Engineer: What is the target, and where does the binder sit on it?

Analyst: It is ribosome maturation factor RimP from Bacillota, possibly just one domain of it. The binder, an antibody Fv, covers a short helical stretch and the strands beside it.

Engineer: Here is the target sequence: MDRALLRDKDFVRFAGEIVDVSLYKAVDGRKAYQGRLVGIEDGKIILTDEQDNRIEFPREQVAKTKLAVIF

And here is the starting Fv: VH: QVQLQQPGTELVKPGASVKLSCKASGYTFTDGAMHWVKQRPGQGLEWIGHIFPDFGITNYNEKFKRMATLTVDKSSSTAYMQLSSLTSEDSAVYYCARGMRGDQLIMDYWGQGTSVTVSS VL: EIQMTQTTSSLSASLGDRVTISCRASQDIDNELNWYQQKPDGTVKLLIYYASNLESGVPSRFSGSGSGTDYSLTISNLEQEDIATYFCQQSDSLPLTFGGGTKLEIK

Analyst: Numbering runs sequentially along each chain, with H: for heavy, L: for light and no prefix for the target. At the start, CDR-H3 lies along R13, A15 and E17, the light chain meets K9 and R13, and CDR-H2 reaches V12, A15, R36, V38, T48 and R54. Every structure and change in binding here is computed, not measured.

Engineer: The starting Fv is our working design. Could Q to F at position H:104 weaken the interaction?

Analyst: Yes, it likely weakens it greatly. H:Q104 rests against R13 and A15, hydrogen bonds to the A15 backbone, and pairs its own backbone with that of R13. With phenylalanine, no reliable pose emerges. The ring cannot replace the amide's hydrogen bond and may be too bulky. We keep glutamine.

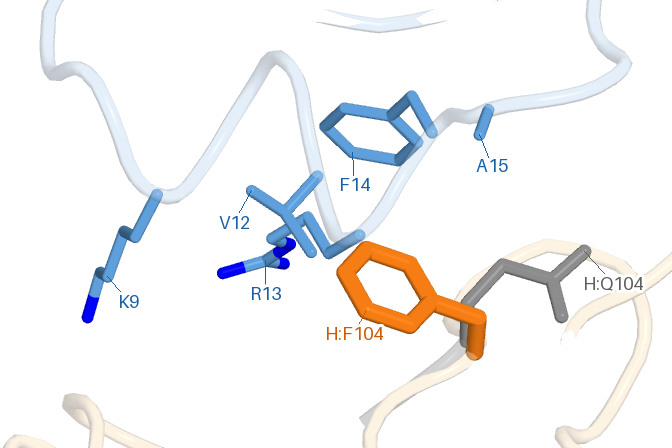
Q to F at H:104, overlaid on the earlier pose near target R13 and A15, with the old side chain gray, the new one orange and target residues blue. Each close-up shows one of several predicted models, with close polar atoms joined by dashes; some don't hold up in repeat predictions, and the text doesn't count them.

Engineer: Do L to D at position H:105 and Y to Q at position L:50 together weaken or strengthen the grip?

Analyst: They are predicted to weaken it sharply. H:L105 lies against R13 and L:Y50 grazes it, but the variant cannot be placed with confidence. Aspartate might seem a good partner for arginine, yet it removes nonpolar surface. That may matter, though either mutation could be responsible. Neither stays.

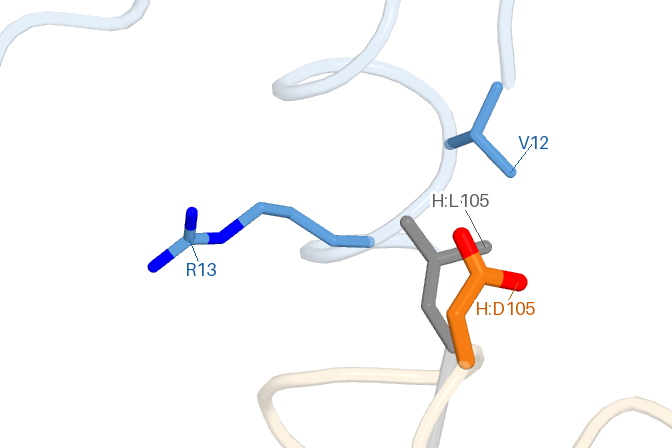
L to D at H:105, overlaid on the earlier pose beside target V12 and R13.

Engineer: What is the verdict on D to N at position L:92?

Analyst: Neutral; predicted binding is about flat. The salt bridge to K9 goes, while the hydrogen bond from the binder's backbone to K9 remains. The charge therefore looks dispensable, but with no gain we keep aspartate.

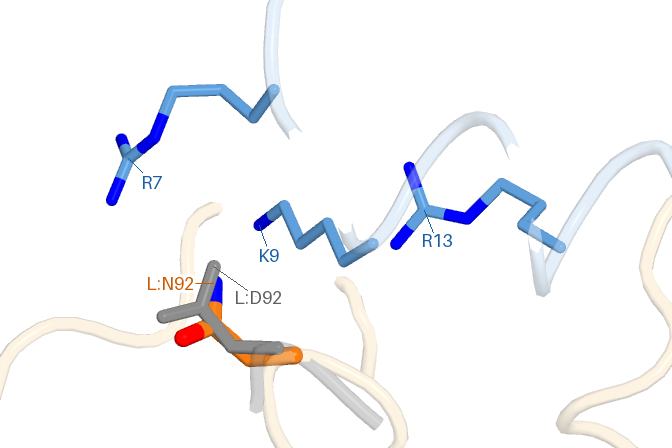
D to N at L:92, with target R7, K9 and R13.

Engineer: Could R to N at position H:101 weaken the interaction?

Analyst: Yes, it likely does. H:R101 forms a salt bridge with E17, whereas the shorter, neutral asparagine makes no lasting contact with the target. Arginine stays.

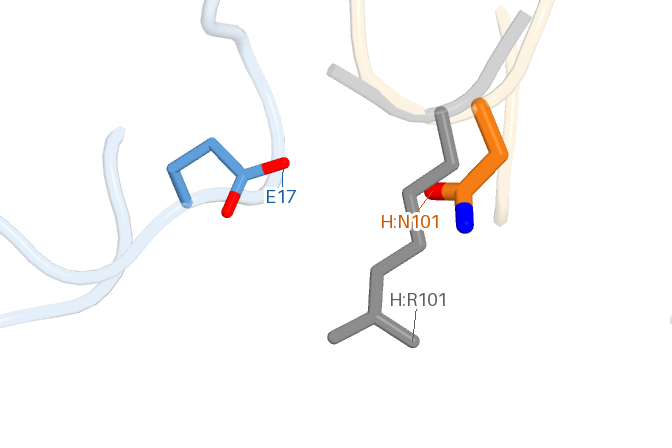
R to N at H:101, with target E17.

Engineer: Does R to K at position H:101 loosen or tighten the grip?

Analyst: Neither; the modelled grip is essentially unchanged. Lysine only brushes G16 and E17, without the salt bridge, while L:D92 gains one with R7. Perhaps a positive charge near E17 is enough, or the new pairing compensates. The working design stands.

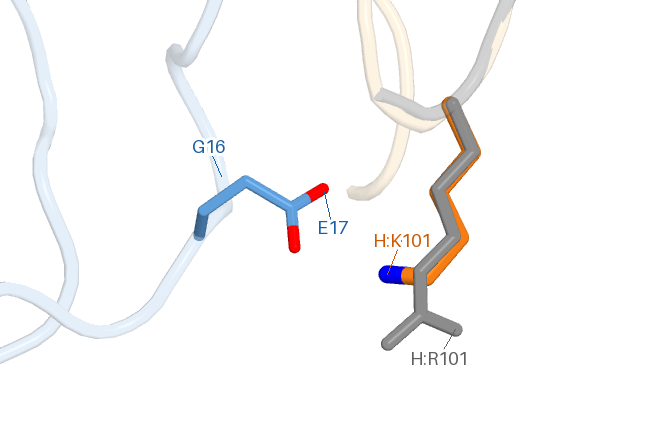
R to K at H:101, with target G16 and E17.

Engineer: How would you judge L to G at position H:105?

Analyst: Very unfavourable; predicted binding drops steeply, and the complex has no dependable pose. Glycine removes the side chain that lay against R13 and makes the loop more flexible, and either effect could hurt. We drop it.

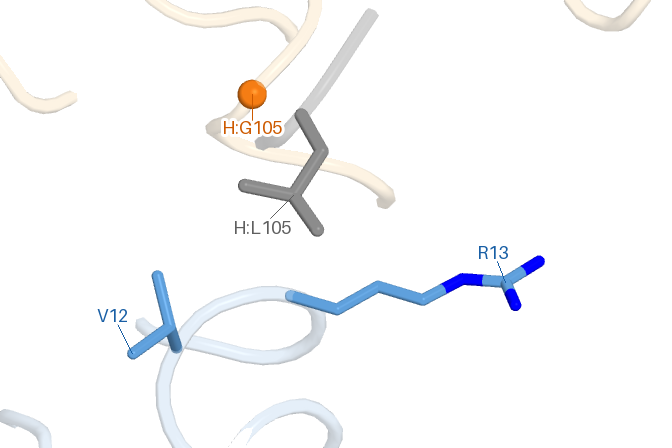
L to G at H:105, with target V12 and R13.

Engineer: Could D to G at position H:103 weaken the interaction?

Analyst: Yes, it is expected to weaken it severely. H:D103 both presses against R13 and forms a salt bridge with it. Glycine can do neither, and the binder's placement becomes uncertain. This acid looks more important than the one at L:92, and it stays.

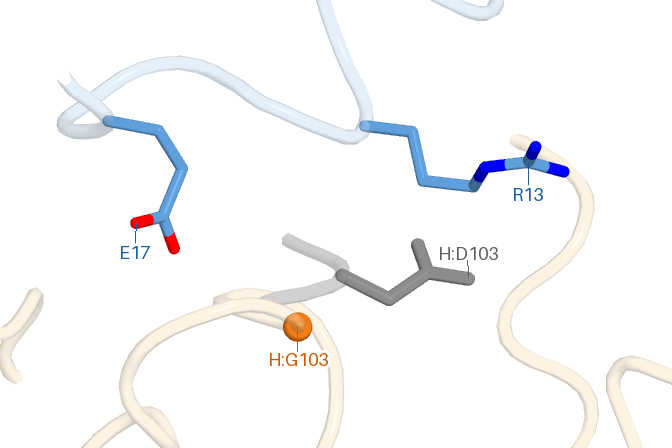
D to G at H:103, with target R13 and E17.

Engineer: Do T to R at position H:30 and L to V at position H:105 weaken or strengthen the grip?

Analyst: They weaken it, by prediction. H:T30 only skims R36. Arginine there gains a salt bridge with D52 but brings its positive charge close to R36. Valine still contacts R13, while L:E32 loses its bridge to K9. Repulsion or the smaller side chain could be the cost, and we take neither mutation forward.

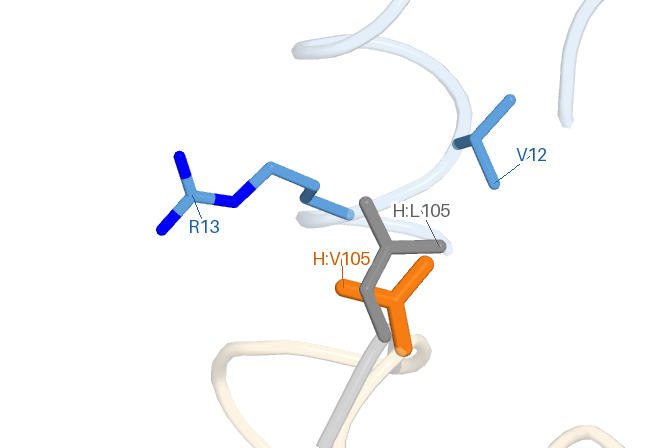
L to V at H:105, with target V12 and R13.

Engineer: What verdict does L to Y at position H:105 get?

Analyst: Unfavourable; computed binding goes down. Tyrosine still lies against R13, but the pose shifts. H:F55 trades T48 for R36, H:D103 reaches F14, and H:F52 leaves V12. H:Q104 gains a hydrogen bond to E17 but loses its backbone pairing with R13. The new contacts apparently do not repay the old, so leucine stays.

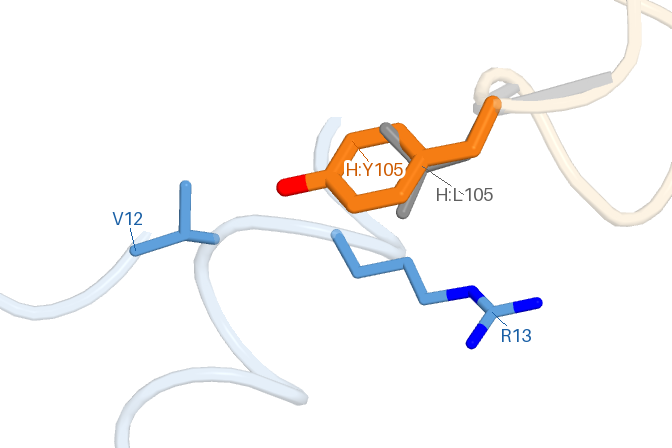
L to Y at H:105, with the old binder overlaid on the new pose near target V12 and R13.

Engineer: Could G to S at position H:32 and Q to A at position H:104 weaken the interaction?

Analyst: Yes, they likely do. H:32 has no persistent target contact as either residue. Alanine at H:104 keeps the backbone pairing and contact with R13, but loses both the packing and the hydrogen bond at A15. That is a plausible cause, although serine could also affect its loop. Both are set aside.

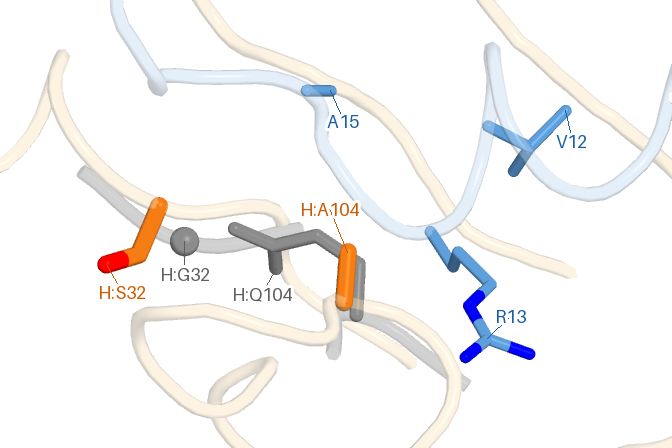
Q to A at H:104 and G to S at H:32, with target V12, R13 and A15.

Engineer: Does E to Y at position L:32 weaken or strengthen the grip?

Analyst: It is predicted to strengthen it. Glutamate forms salt bridges with K9 and R13. Tyrosine gives those up and lies against R13, while the L:S91 backbone gains a hydrogen bond to that arginine. An aromatic face suits arginine's flat, charged group, and exposed salt bridges often add little because they compete with water. L:Y32 joins the working design.

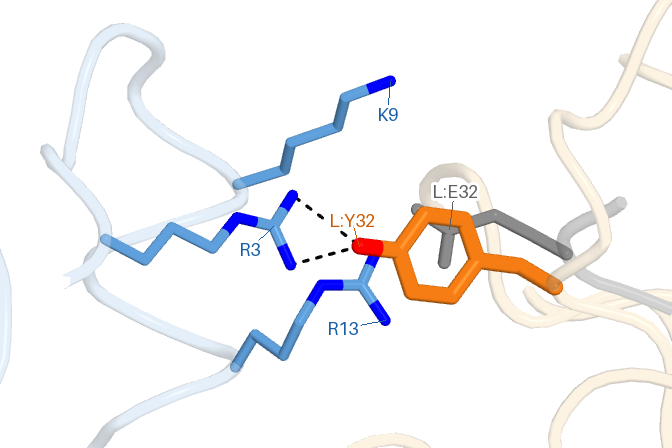
E to Y at L:32, with target R3, K9 and R13.

Engineer: What is your verdict on Y to R at position L:32 with D to G at position L:92?

Analyst: Strongly unfavourable; modelled binding falls a long way. A positive charge replaces the ring next to R13. Glycine at L:92 keeps the backbone hydrogen bond to K9, but loses the salt bridge and the backbone bond now made to R13. Since removing that acid's charge was tolerated earlier, I suspect L:R32, though this round cannot separate them. We keep neither.

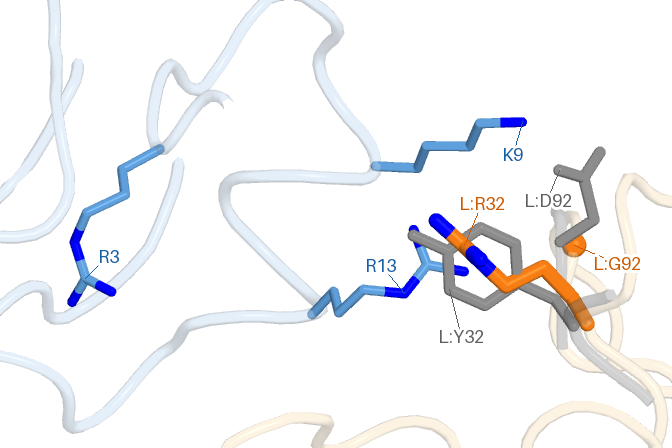
Y to R at L:32 and D to G at L:92, with target R3, K9 and R13.

Engineer: Could D to Y at position H:54 weaken the interaction?

Analyst: Yes, it likely does. The salt bridge with R36 disappears. Tyrosine instead contacts V38, T48 and D52 and hydrogen bonds to D52, while H:F55 reaches I46. These contacts do not clearly explain the decline, though leaving R36 without a partner at this position may contribute. Aspartate stays.

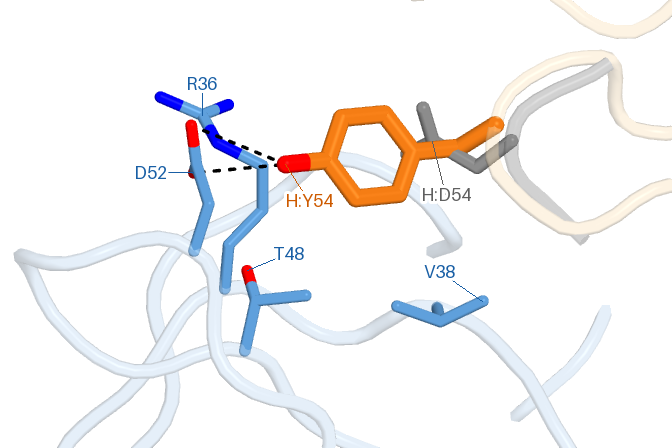
D to Y at H:54, with target R36, V38, T48 and D52.

Engineer: Does L to F at position H:105 loosen or tighten the grip?

Analyst: It should tighten it. Leucine contacts just R13, whereas phenylalanine spreads across K9, V12 and R13, probably covering valine and the carbon stems of the basic side chains. Tyrosine's poorer showing may reflect an unwelcome hydroxyl, although that round came before L:Y32. H:F105 enters the working design.

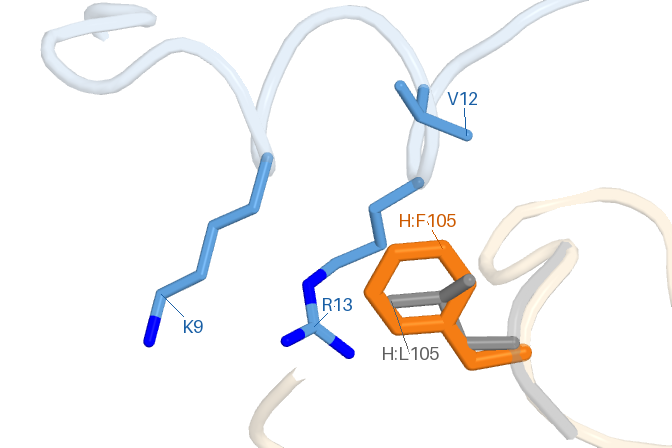
L to F at H:105, with target K9, V12 and R13.

Engineer: How do you rate D to I at position H:103?

Analyst: Highly unfavourable; expected binding plunges, with no trustworthy pose. Isoleucine offers bulk but cannot form the salt bridge to R13. Together with the glycine result, that suggests merely filling the space is not enough. We keep aspartate.

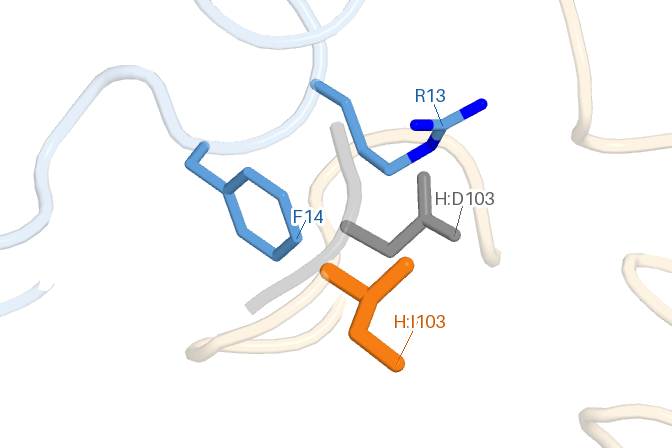
D to I at H:103, with target R13 and F14.

Engineer: Could T to S at position H:30 weaken the interaction?

Analyst: Unlikely; it should stay similar. Threonine's glancing contact with R36 disappears and serine makes no stable replacement, so that contact probably contributes little. The working design is unchanged.

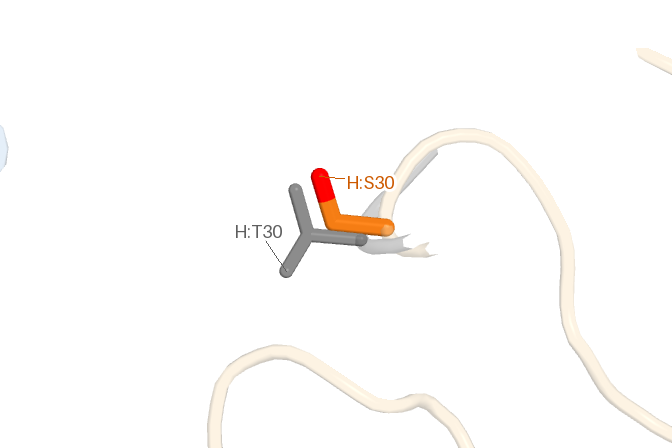
T to S at H:30, with no target residue near enough to be drawn.

Engineer: Do D to S at position H:103 and S to L at position L:93 weaken or strengthen the grip?

Analyst: The prediction is a far weaker grip, without a credible pose. The mutations remove the acid that pairs with R13 and the hydroxyl of L:S93, a residue that hydrogen bonds to K9. The other H:103 variants suggest that losing the acid could suffice, so the effect of L:L93 is unknown. Neither is kept.

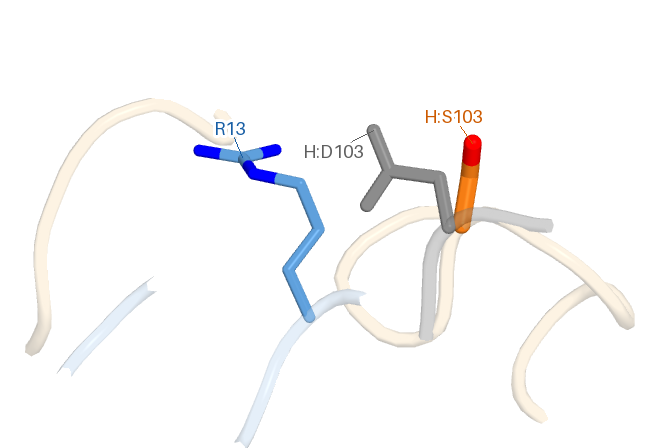
D to S at H:103, overlaid on the earlier pose beside target R13.

Engineer: What verdict would you give D to L at position H:54 with F to L at position H:55?

Analyst: Favourable; predicted binding goes up. H:L54 exchanges the R36 salt bridge for packing against R36, V38 and T48. H:L55 keeps phenylalanine's contacts with V38, T48 and R54, and H:F52 leaves V12 for G16 and V38. Two leucines may fit this strand surface better than the two rings present with H:Y54, but neither can be credited alone. Both are carried forward.

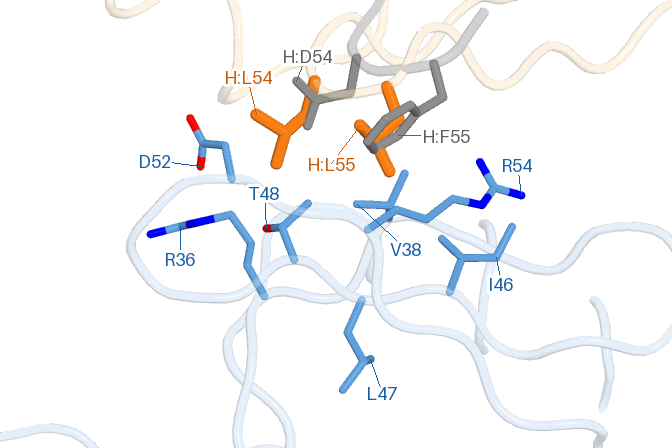
D to L at H:54 and F to L at H:55, with target R36, V38, T48 and R54.

Engineer: Which design is best overall?

Analyst: The one combining L:Y32, H:F105, H:L54 and H:L55. It is predicted to bind far better than the start, with a confidently modelled interface.

Its sequence is: VH: QVQLQQPGTELVKPGASVKLSCKASGYTFTDGAMHWVKQRPGQGLEWIGHIFPLLGITNYNEKFKRMATLTVDKSSSTAYMQLSSLTSEDSAVYYCARGMRGDQFIMDYWGQGTSVTVSS VL: EIQMTQTTSSLSASLGDRVTISCRASQDIDNYLNWYQQKPDGTVKLLIYYASNLESGVPSRFSGSGSGTDYSLTISNLEQEDIATYFCQQSDSLPLTFGGGTKLEIK

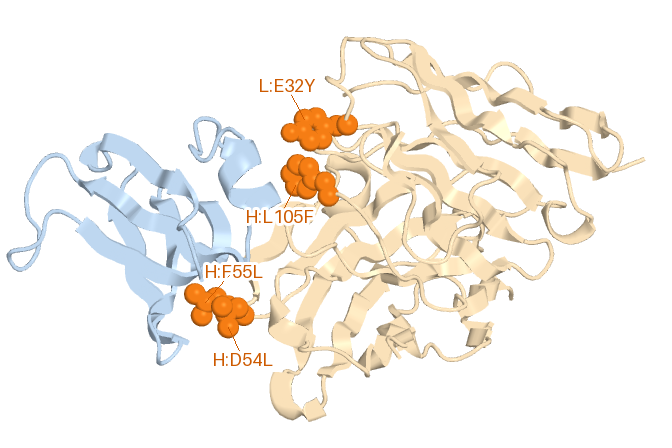
The whole final complex, with the target pale blue, the binder pale orange and side chains that differ from the start as orange spheres.

Engineer: So what does this target want from a binder?

Analyst: The predictions favour surrounding R13, with aspartate at H:103 for its charge, tyrosine at L:32 against it, and phenylalanine at H:105 extending to K9 and V12. They favour glutamine at H:104, which bonds to the target backbone, and a positive residue at H:101 near E17. On the strands, they favour the leucine pair at H:54 and H:55 over the surface around V38 and T48, alongside H:F52 and H:I57. The charge at L:92 seems optional, and H:30 tolerates serine.

They argue against removing the H:103 acid, and against phenylalanine at H:104, glycine or tyrosine at H:105, and tyrosine at H:54 beside H:F55. Placing a new arginine close to R13 or R36 also looks risky, though that evidence comes only from paired mutations. Although the site is rich in charge, the modelled gains come from close-fitting aromatic and aliphatic side chains, with the H:D103 salt bridge left intact.